Interviewer: The target is UvsY: MDLNDLKEQLEADMKIDATKLQWEALNNPVVYSKWLRIYSEAKRETIALEAKKKKAMKNRLDFYTNRSDDWCRAEYEKSELKVVMAADDEILPLDTKIAYYQMVMDFAGRALDIVKSRGFAIKNAIELRMLESGR

The starting minibinder is: SDLLRAIEIYLNKIERKGVVNPDKIETLEALAAYLERAAREEEDPEDREIARELLERARRVIERIRRAQ

The two are predicted to dock like this:
């Protein structure tokens, strides 16, 4: 899931063909459904990564407090553990992936709002056409 | 940001090693991808500058690993 590709897709999805306003109005829920799916997939990945991080945190804490078979040689103070855990070889990659999927969720969530506004833009365009035709 | 500080601490550690294990390349590429986005999109200008510095450092480590292969 590439954020730059999603930005390009949203830009394309925002176009409204004024010669096909009825179709655009009927299709807007389909565009909304696409972006809802993207949001839900990113949320699902985030949840899975958070669960994986919880397991890693337990295992790495046991390692740093010498409560596992494969234990840390260095003795860390309690005040140091937060920093050591945050920069851990197993935890840090998970945090960067979580941060990335959160960026995707934020983007897709905002895209949902824009697609809703697009629906109103289509409605307004239809109303203007009716007024201009002397309906 | 807490994540940028954690990345810095990680890079400090891996940069000290004379020979970096090639299996770290996947992790480093994930860090670089995040840092590229942070350098553009973080609200705080200081965080954007830190992300740029860390990105350059991560890329140098990746290049060093690839040359050793």

Designer: All structures and outcomes here are computed predictions, not measurements.

Interviewer: Binder Leu31 rests against target Leu92 and Thr96, and binder Glu41 forms a salt bridge with target Lys7. Can L31M/E41M be regarded as beneficial?

Designer: No, it is predicted to be detrimental. Met31 keeps only target Leu92, and Met41 just grazes Lys7. Either the reduced packing or the lost charge pair could be responsible.

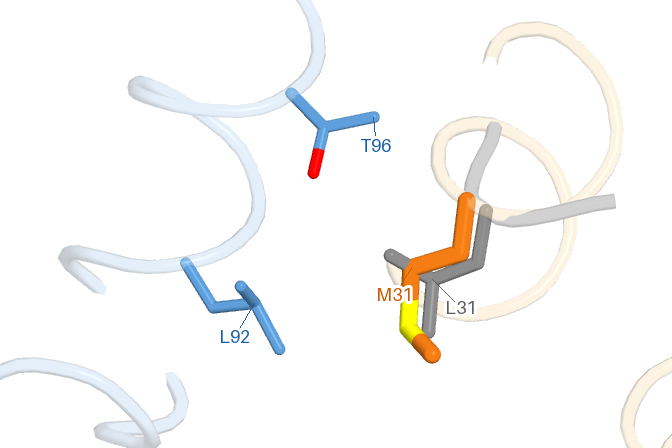
L31M beside target Leu92 and Thr96, with the old side chain gray, the new one orange and target residues blue. In every panel, a dashed line is a polar contact in that particular model; the discussion ignores those that don't recur across predictions.

Interviewer: Binder Thr27 touches target Pro93, while binder Ala33 has no stable contact. Is T27I/A33K an upgrade over the start?

Designer: Yes, a predicted upgrade, and it becomes the best design so far. Ile27 lies against target Asp89, and Lys33 finds no steady partner. The larger nonpolar side chain at 27 may fit better, but neither mutation is tested alone.

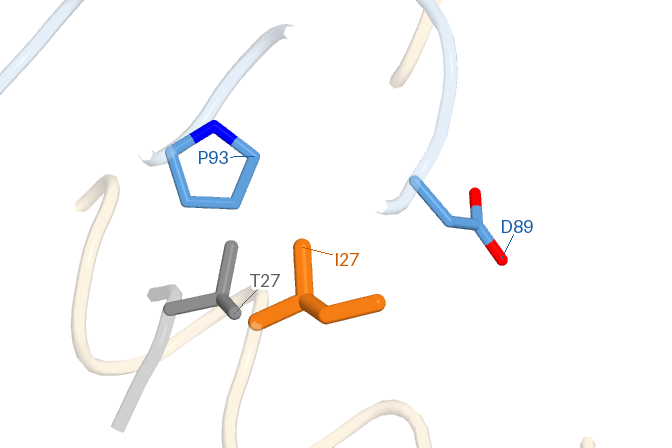
T27I with target Asp89 and Pro93.

Interviewer: Binder Ile9 sits against target Val83 and Ala87, and binder Lys24 pairs with target Asp89. Is I9L/K24R a gain or a loss?

Designer: Seemingly a loss, as modelled. Arg24 keeps the salt bridge and adds packing against Asp89, but Leu9 scarcely reaches its two partners. Leucine's different branching may suit that patch less, though arginine could contribute.

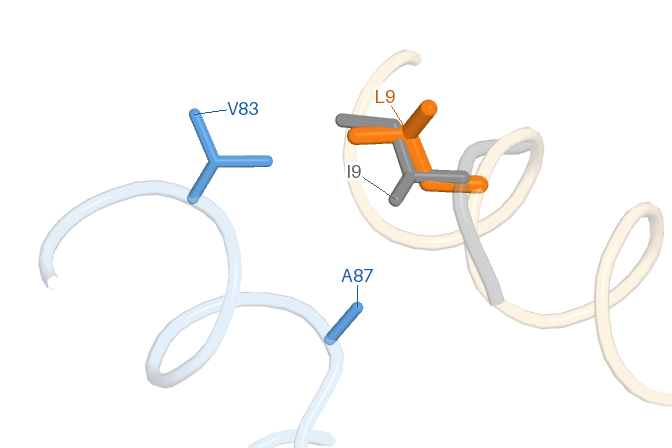
I9L with target Val83 and Ala87.

Interviewer: Tyr10, on the binder's first helix, contacts target Ala87, Asp89 and Leu92, and hydrogen-bonds to Asp89. Suppose someone swaps in Y10E. Is that an upgrade?

Designer: No, a large predicted downgrade, with no reliable placement of the binder. Removing the ring and putting a negative charge near Asp89 probably both hurt.

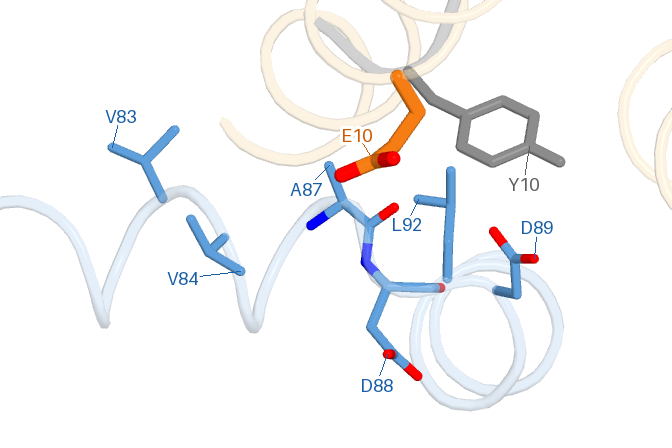
Y10E overlaid on the earlier pose, with target Ala87, Asp88, Asp89 and Leu92.

Interviewer: Binder Ile7 shares target Leu92 with that tyrosine. Does I7V/Y10N improve or worsen binding?

Designer: It worsens predicted binding. Both new residues touch Leu92, and Asn10 hydrogen-bonds to target Asp89 and the Ala87 backbone. Elsewhere, binder Ile9, Lys13 and Tyr34 lose target Val83, Asp89 and Ala99, respectively. Hydrogen bonds apparently cannot make up for two smaller side chains.

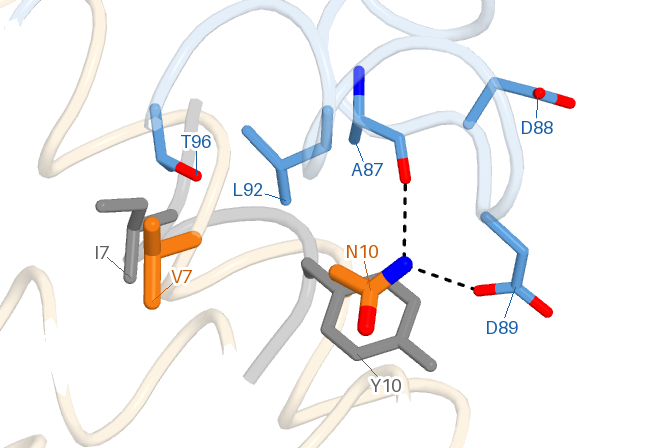
I7V/Y10N with target Ala87, Asp89 and Leu92.

Interviewer: Binder Leu3 lies against target Asp95 and Thr96. Can L3F be considered beneficial?

Designer: No, it is computed to be highly detrimental, leaving the binding arrangement uncertain. A rigid aromatic ring may not fit where leucine does.

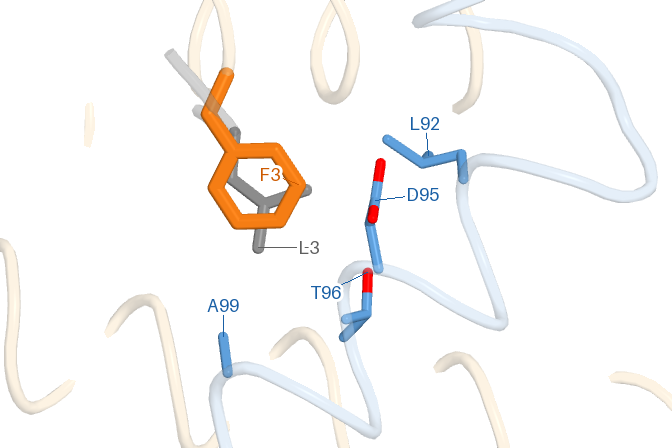
L3F with target Leu92, Asp95, Thr96 and Ala99.

Interviewer: Back to binder Ile9, against target Val83 and Ala87. Is I9W an upgrade over the best design so far?

Designer: Yes, the prediction is an upgrade, so it joins T27I/A33K. Trp9 touches the same pair, although binder Lys13 loses its salt bridge to target Asp89. The broad ring may cover this nonpolar patch better, but the contacts alone don't explain the gain.

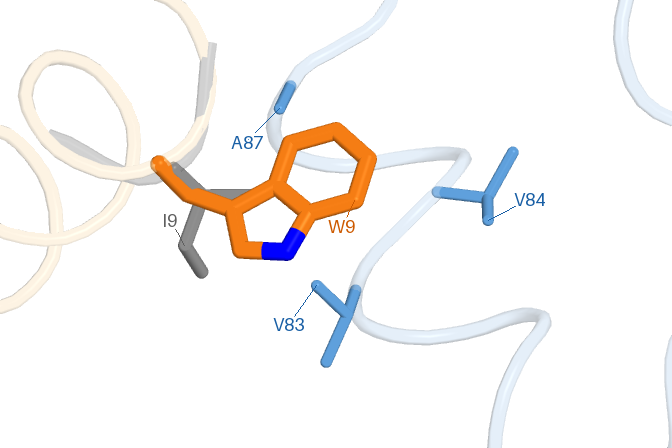
I9W with target Val83, Val84 and Ala87.

Interviewer: Binder Tyr10 and Leu31 both touch target Leu92, with the tyrosine also on Ala87 and Asp89. In your view, is Y10L/L31A a gain or a loss?

Designer: A heavy predicted loss, without a dependable pose. Shrinking both probably removes much of the packing around Leu92, and leucine cannot supply tyrosine's hydrogen bond.

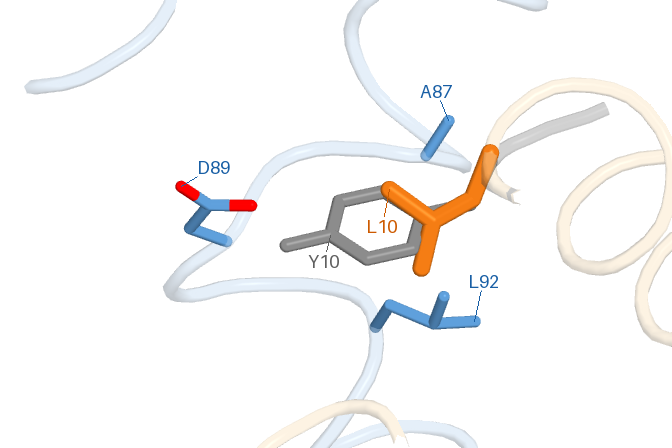
Y10L with target Ala87, Asp89 and Leu92.

Interviewer: Binder Ala6 meets target Ala86, and binder Lys24 bridges to target Asp89. Would swapping in A6E/K24I be an upgrade?

Designer: No, a severe computed downgrade, and no convincing complex emerges. Glutamate brings bulk and charge to a small nonpolar contact, while isoleucine cannot form the salt bridge. Either might be enough.

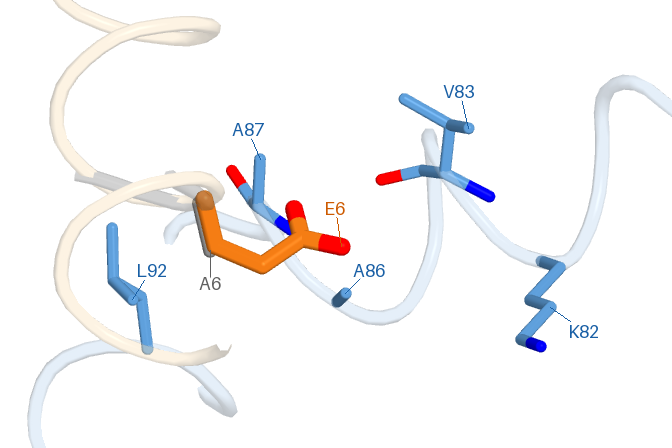
A6E overlaid on the earlier pose, with target Lys82, Val83, Ala86 and Ala87.

Interviewer: On the binder's second helix, Ala30 only brushes target Pro93 and Thr96, and Arg37 leans on target Tyr100. Does A30I/R37Q improve or worsen binding?

Designer: It improves predicted binding, and both mutations are carried forward. Ile30 packs against target Pro93, Thr96 and Lys97. Gln37 touches target Leu3, Tyr100 and Met103 and hydrogen-bonds to Asn4 and Lys7. Binder Lys13 regains its salt bridge, and binder Ile27 and Leu31 pick up target Pro93 and Thr96, respectively, though binder Glu41 loses target Leu3. Filling space at 30 plausibly helps, but the credit cannot be divided here.

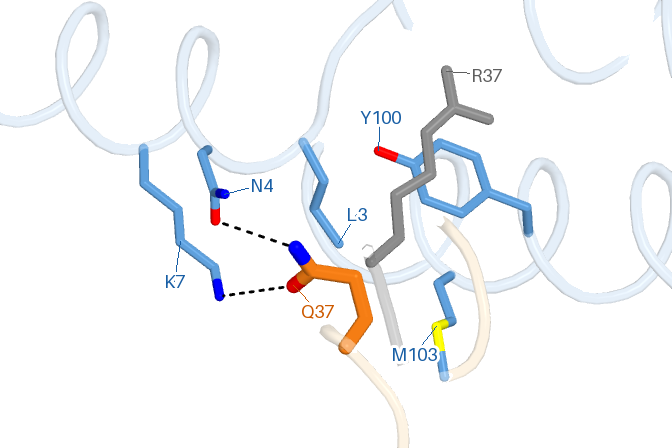
R37Q with target Leu3, Asn4, Lys7, Tyr100 and Met103.

Interviewer: Binder Ala6 touches target Ala86, and binder Leu31 covers target Leu92 and Thr96. Can A6G/L31D be regarded as beneficial?

Designer: No, it is predicted to be strongly detrimental, and the binder cannot be placed with confidence. Glycine may loosen the first helix, and aspartate would put a charge against nonpolar Leu92.

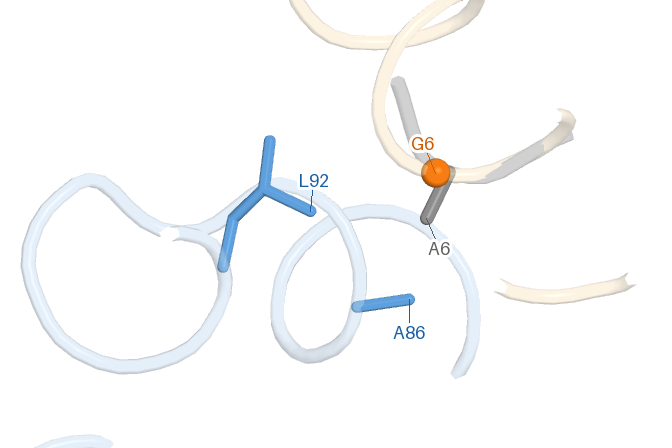
A6G overlaid on the earlier pose, with target Ala86 and Leu92.

Interviewer: Binder Tyr34 spans target Thr96, Ala99 and Met103. Is Y34L an upgrade over the best design so far?

Designer: No, a large downgrade in the prediction. Leu34 keeps those partners, while binder Lys13 gains a hydrogen bond to the target's Ala87 backbone and binder Ile30 reaches target Tyr100. However, binder Leu3 and Ile7 lose their packing. The ring may hold the binder at an angle that seats its first helix.

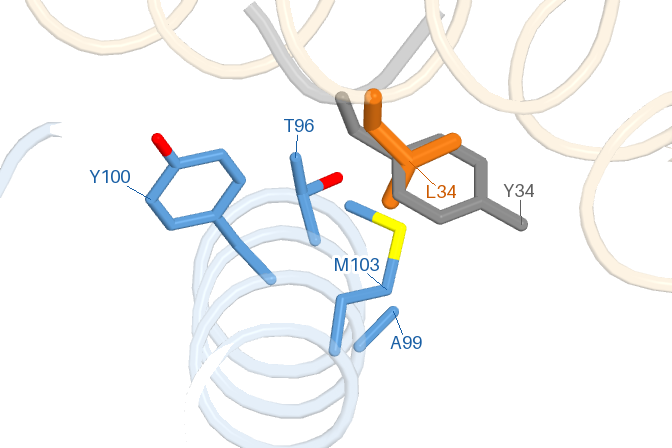
Y34L with target Thr96, Ala99, Tyr100 and Met103.

Interviewer: Binder Ile27 contacts target Asp89 and Pro93. Binder Arg40 hydrogen-bonds to target Asn4, close to the positive charge of target Lys7. Is I27P/R40Q a gain or a loss?

Designer: A loss, going by the prediction. Pro27 retains only Pro93, and Gln40 hardly reaches Asn4 or Lys7. Binder Tyr10 loses its hydrogen bond, and binder Ile30 leaves target Pro93. Proline may distort the helix, though losing arginine's hydrogen bond could also matter.

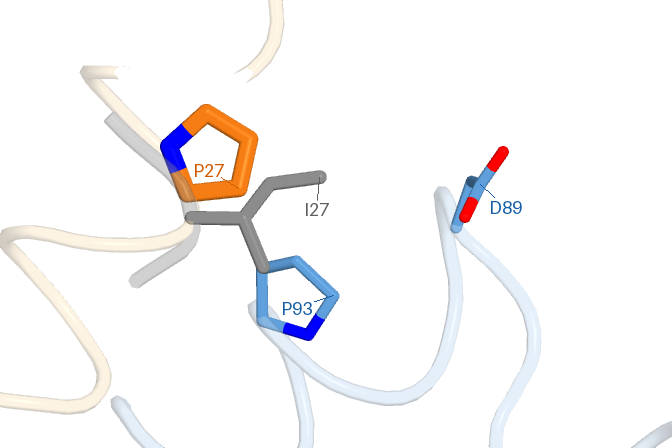
I27P with target Asp89 and Pro93.

Interviewer: Binder Trp9 now rests on target Val83 and Ala86. Suppose someone swaps in W9V. Is that an upgrade?

Designer: No, more of a wash as modelled, so tryptophan stays. Val9 touches target Val83 and Ala87, and binder Tyr10 loses its hydrogen bond. Since little valine matches tryptophan, size alone seems not to explain this position.

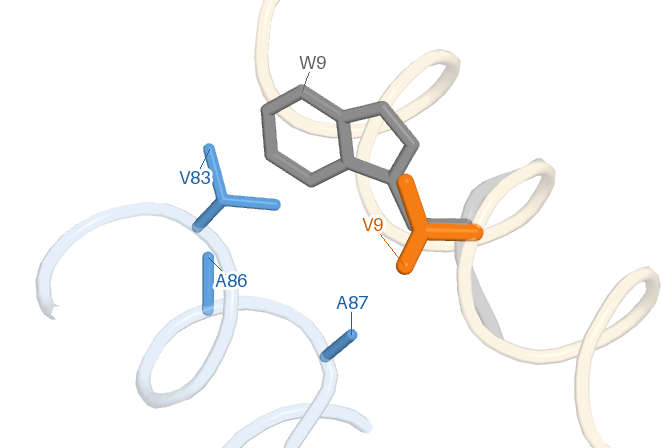
W9V with target Val83, Ala86 and Ala87.

Interviewer: Binder Ile7 packs against target Leu92. Does I7V alone improve or worsen binding?

Designer: It worsens predicted binding. Val7 still reaches Leu92, but binder Ile30 loses target Thr96, and binder Gln37 loses its hydrogen bond to target Asn4. Removing one carbon may shift how the whole binder sits.

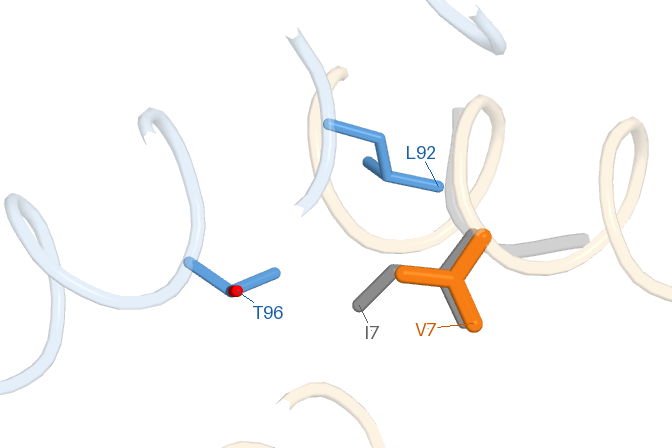
I7V with target Leu92 and Thr96.

Interviewer: Binder Glu41 forms a salt bridge with target Lys7. Can E41K be considered beneficial?

Designer: No, it is predicted to be inconsequential, and glutamate stays. Lys41 puts a like charge near Lys7, and binder Tyr10 loses its hydrogen bond. The salt bridge apparently contributes little, perhaps because water screens these charges.

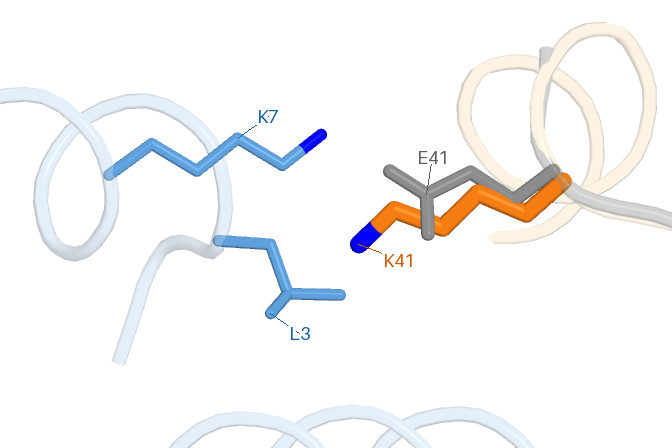
E41K with target Leu3 and Lys7.

Interviewer: Binder Lys13 pairs with target Asp89, and binder Gln37 reaches target Leu3, Asn4, Lys7, Tyr100 and Met103. Is K13M/Q37A an upgrade?

Designer: No, a predicted sideways move, and it is not kept. Met13 has no stable contact, and Ala37 keeps only Tyr100. Binder Tyr34 gains target Tyr100 and binder Glu41 gains target Leu3, while binder Ile7 leaves target Leu92 and binder Arg40 moves away from target Lys7. Glutamine's contacts seem dispensable, which hints that Ile30 matters more in A30I/R37Q, though compensation is possible.

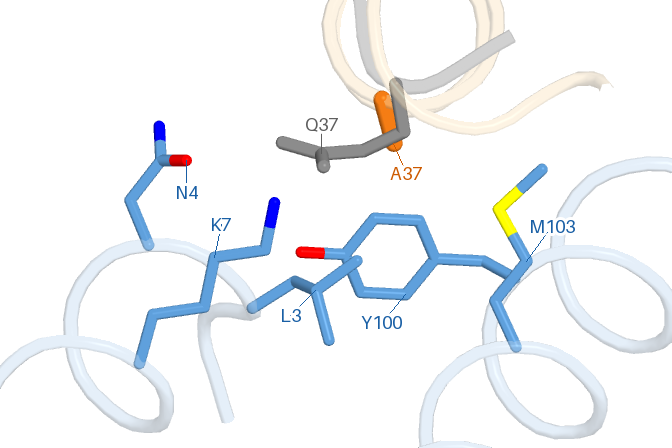
Q37A with target Leu3, Asn4, Lys7, Tyr100 and Met103.

Interviewer: Which design is best overall?

Designer: The one carrying I9W/T27I/A30I/A33K/R37Q: SDLLRAIEWYLNKIERKGVVNPDKIEILEILAKYLEQAAREEEDPEDREIARELLERARRVIERIRRAQ

Its predicted binding is far better than the starting design's, and its interface is modelled with confidence.

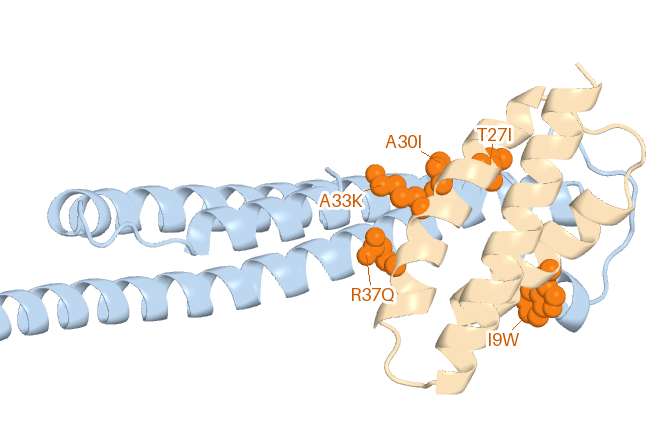
The final complex, with the target pale blue, the binder pale orange and side chains that differ from the start as orange spheres.

Interviewer: What does this target want from a binder?

Designer: The predictions favor two helices packing closely along the target from Val83 to Met103. On the binder's first helix, that means leucine at 3 against target Asp95 and Thr96, isoleucine at 7 against Leu92, and tyrosine at 10 across Ala87, Asp89 and Leu92. Position 9 accepts tryptophan or valine. On the second helix, tyrosine is strongly favored over leucine at 34.

Paired mutations suggest, less firmly, keeping the binder's small Ala6, its nonpolar Ile27, Ile30 and Leu31, and Lys24 opposite the target's loop residue Asp89. Binder positions 13, 37 and 41 look more tolerant, despite their polar contacts.

The predictions disfavor phenylalanine at 3 and smaller side chains at 7, 10 or 34. Variants with proline at 27, glycine at 6, or an acidic residue at 6, 10 or 31 also fare poorly.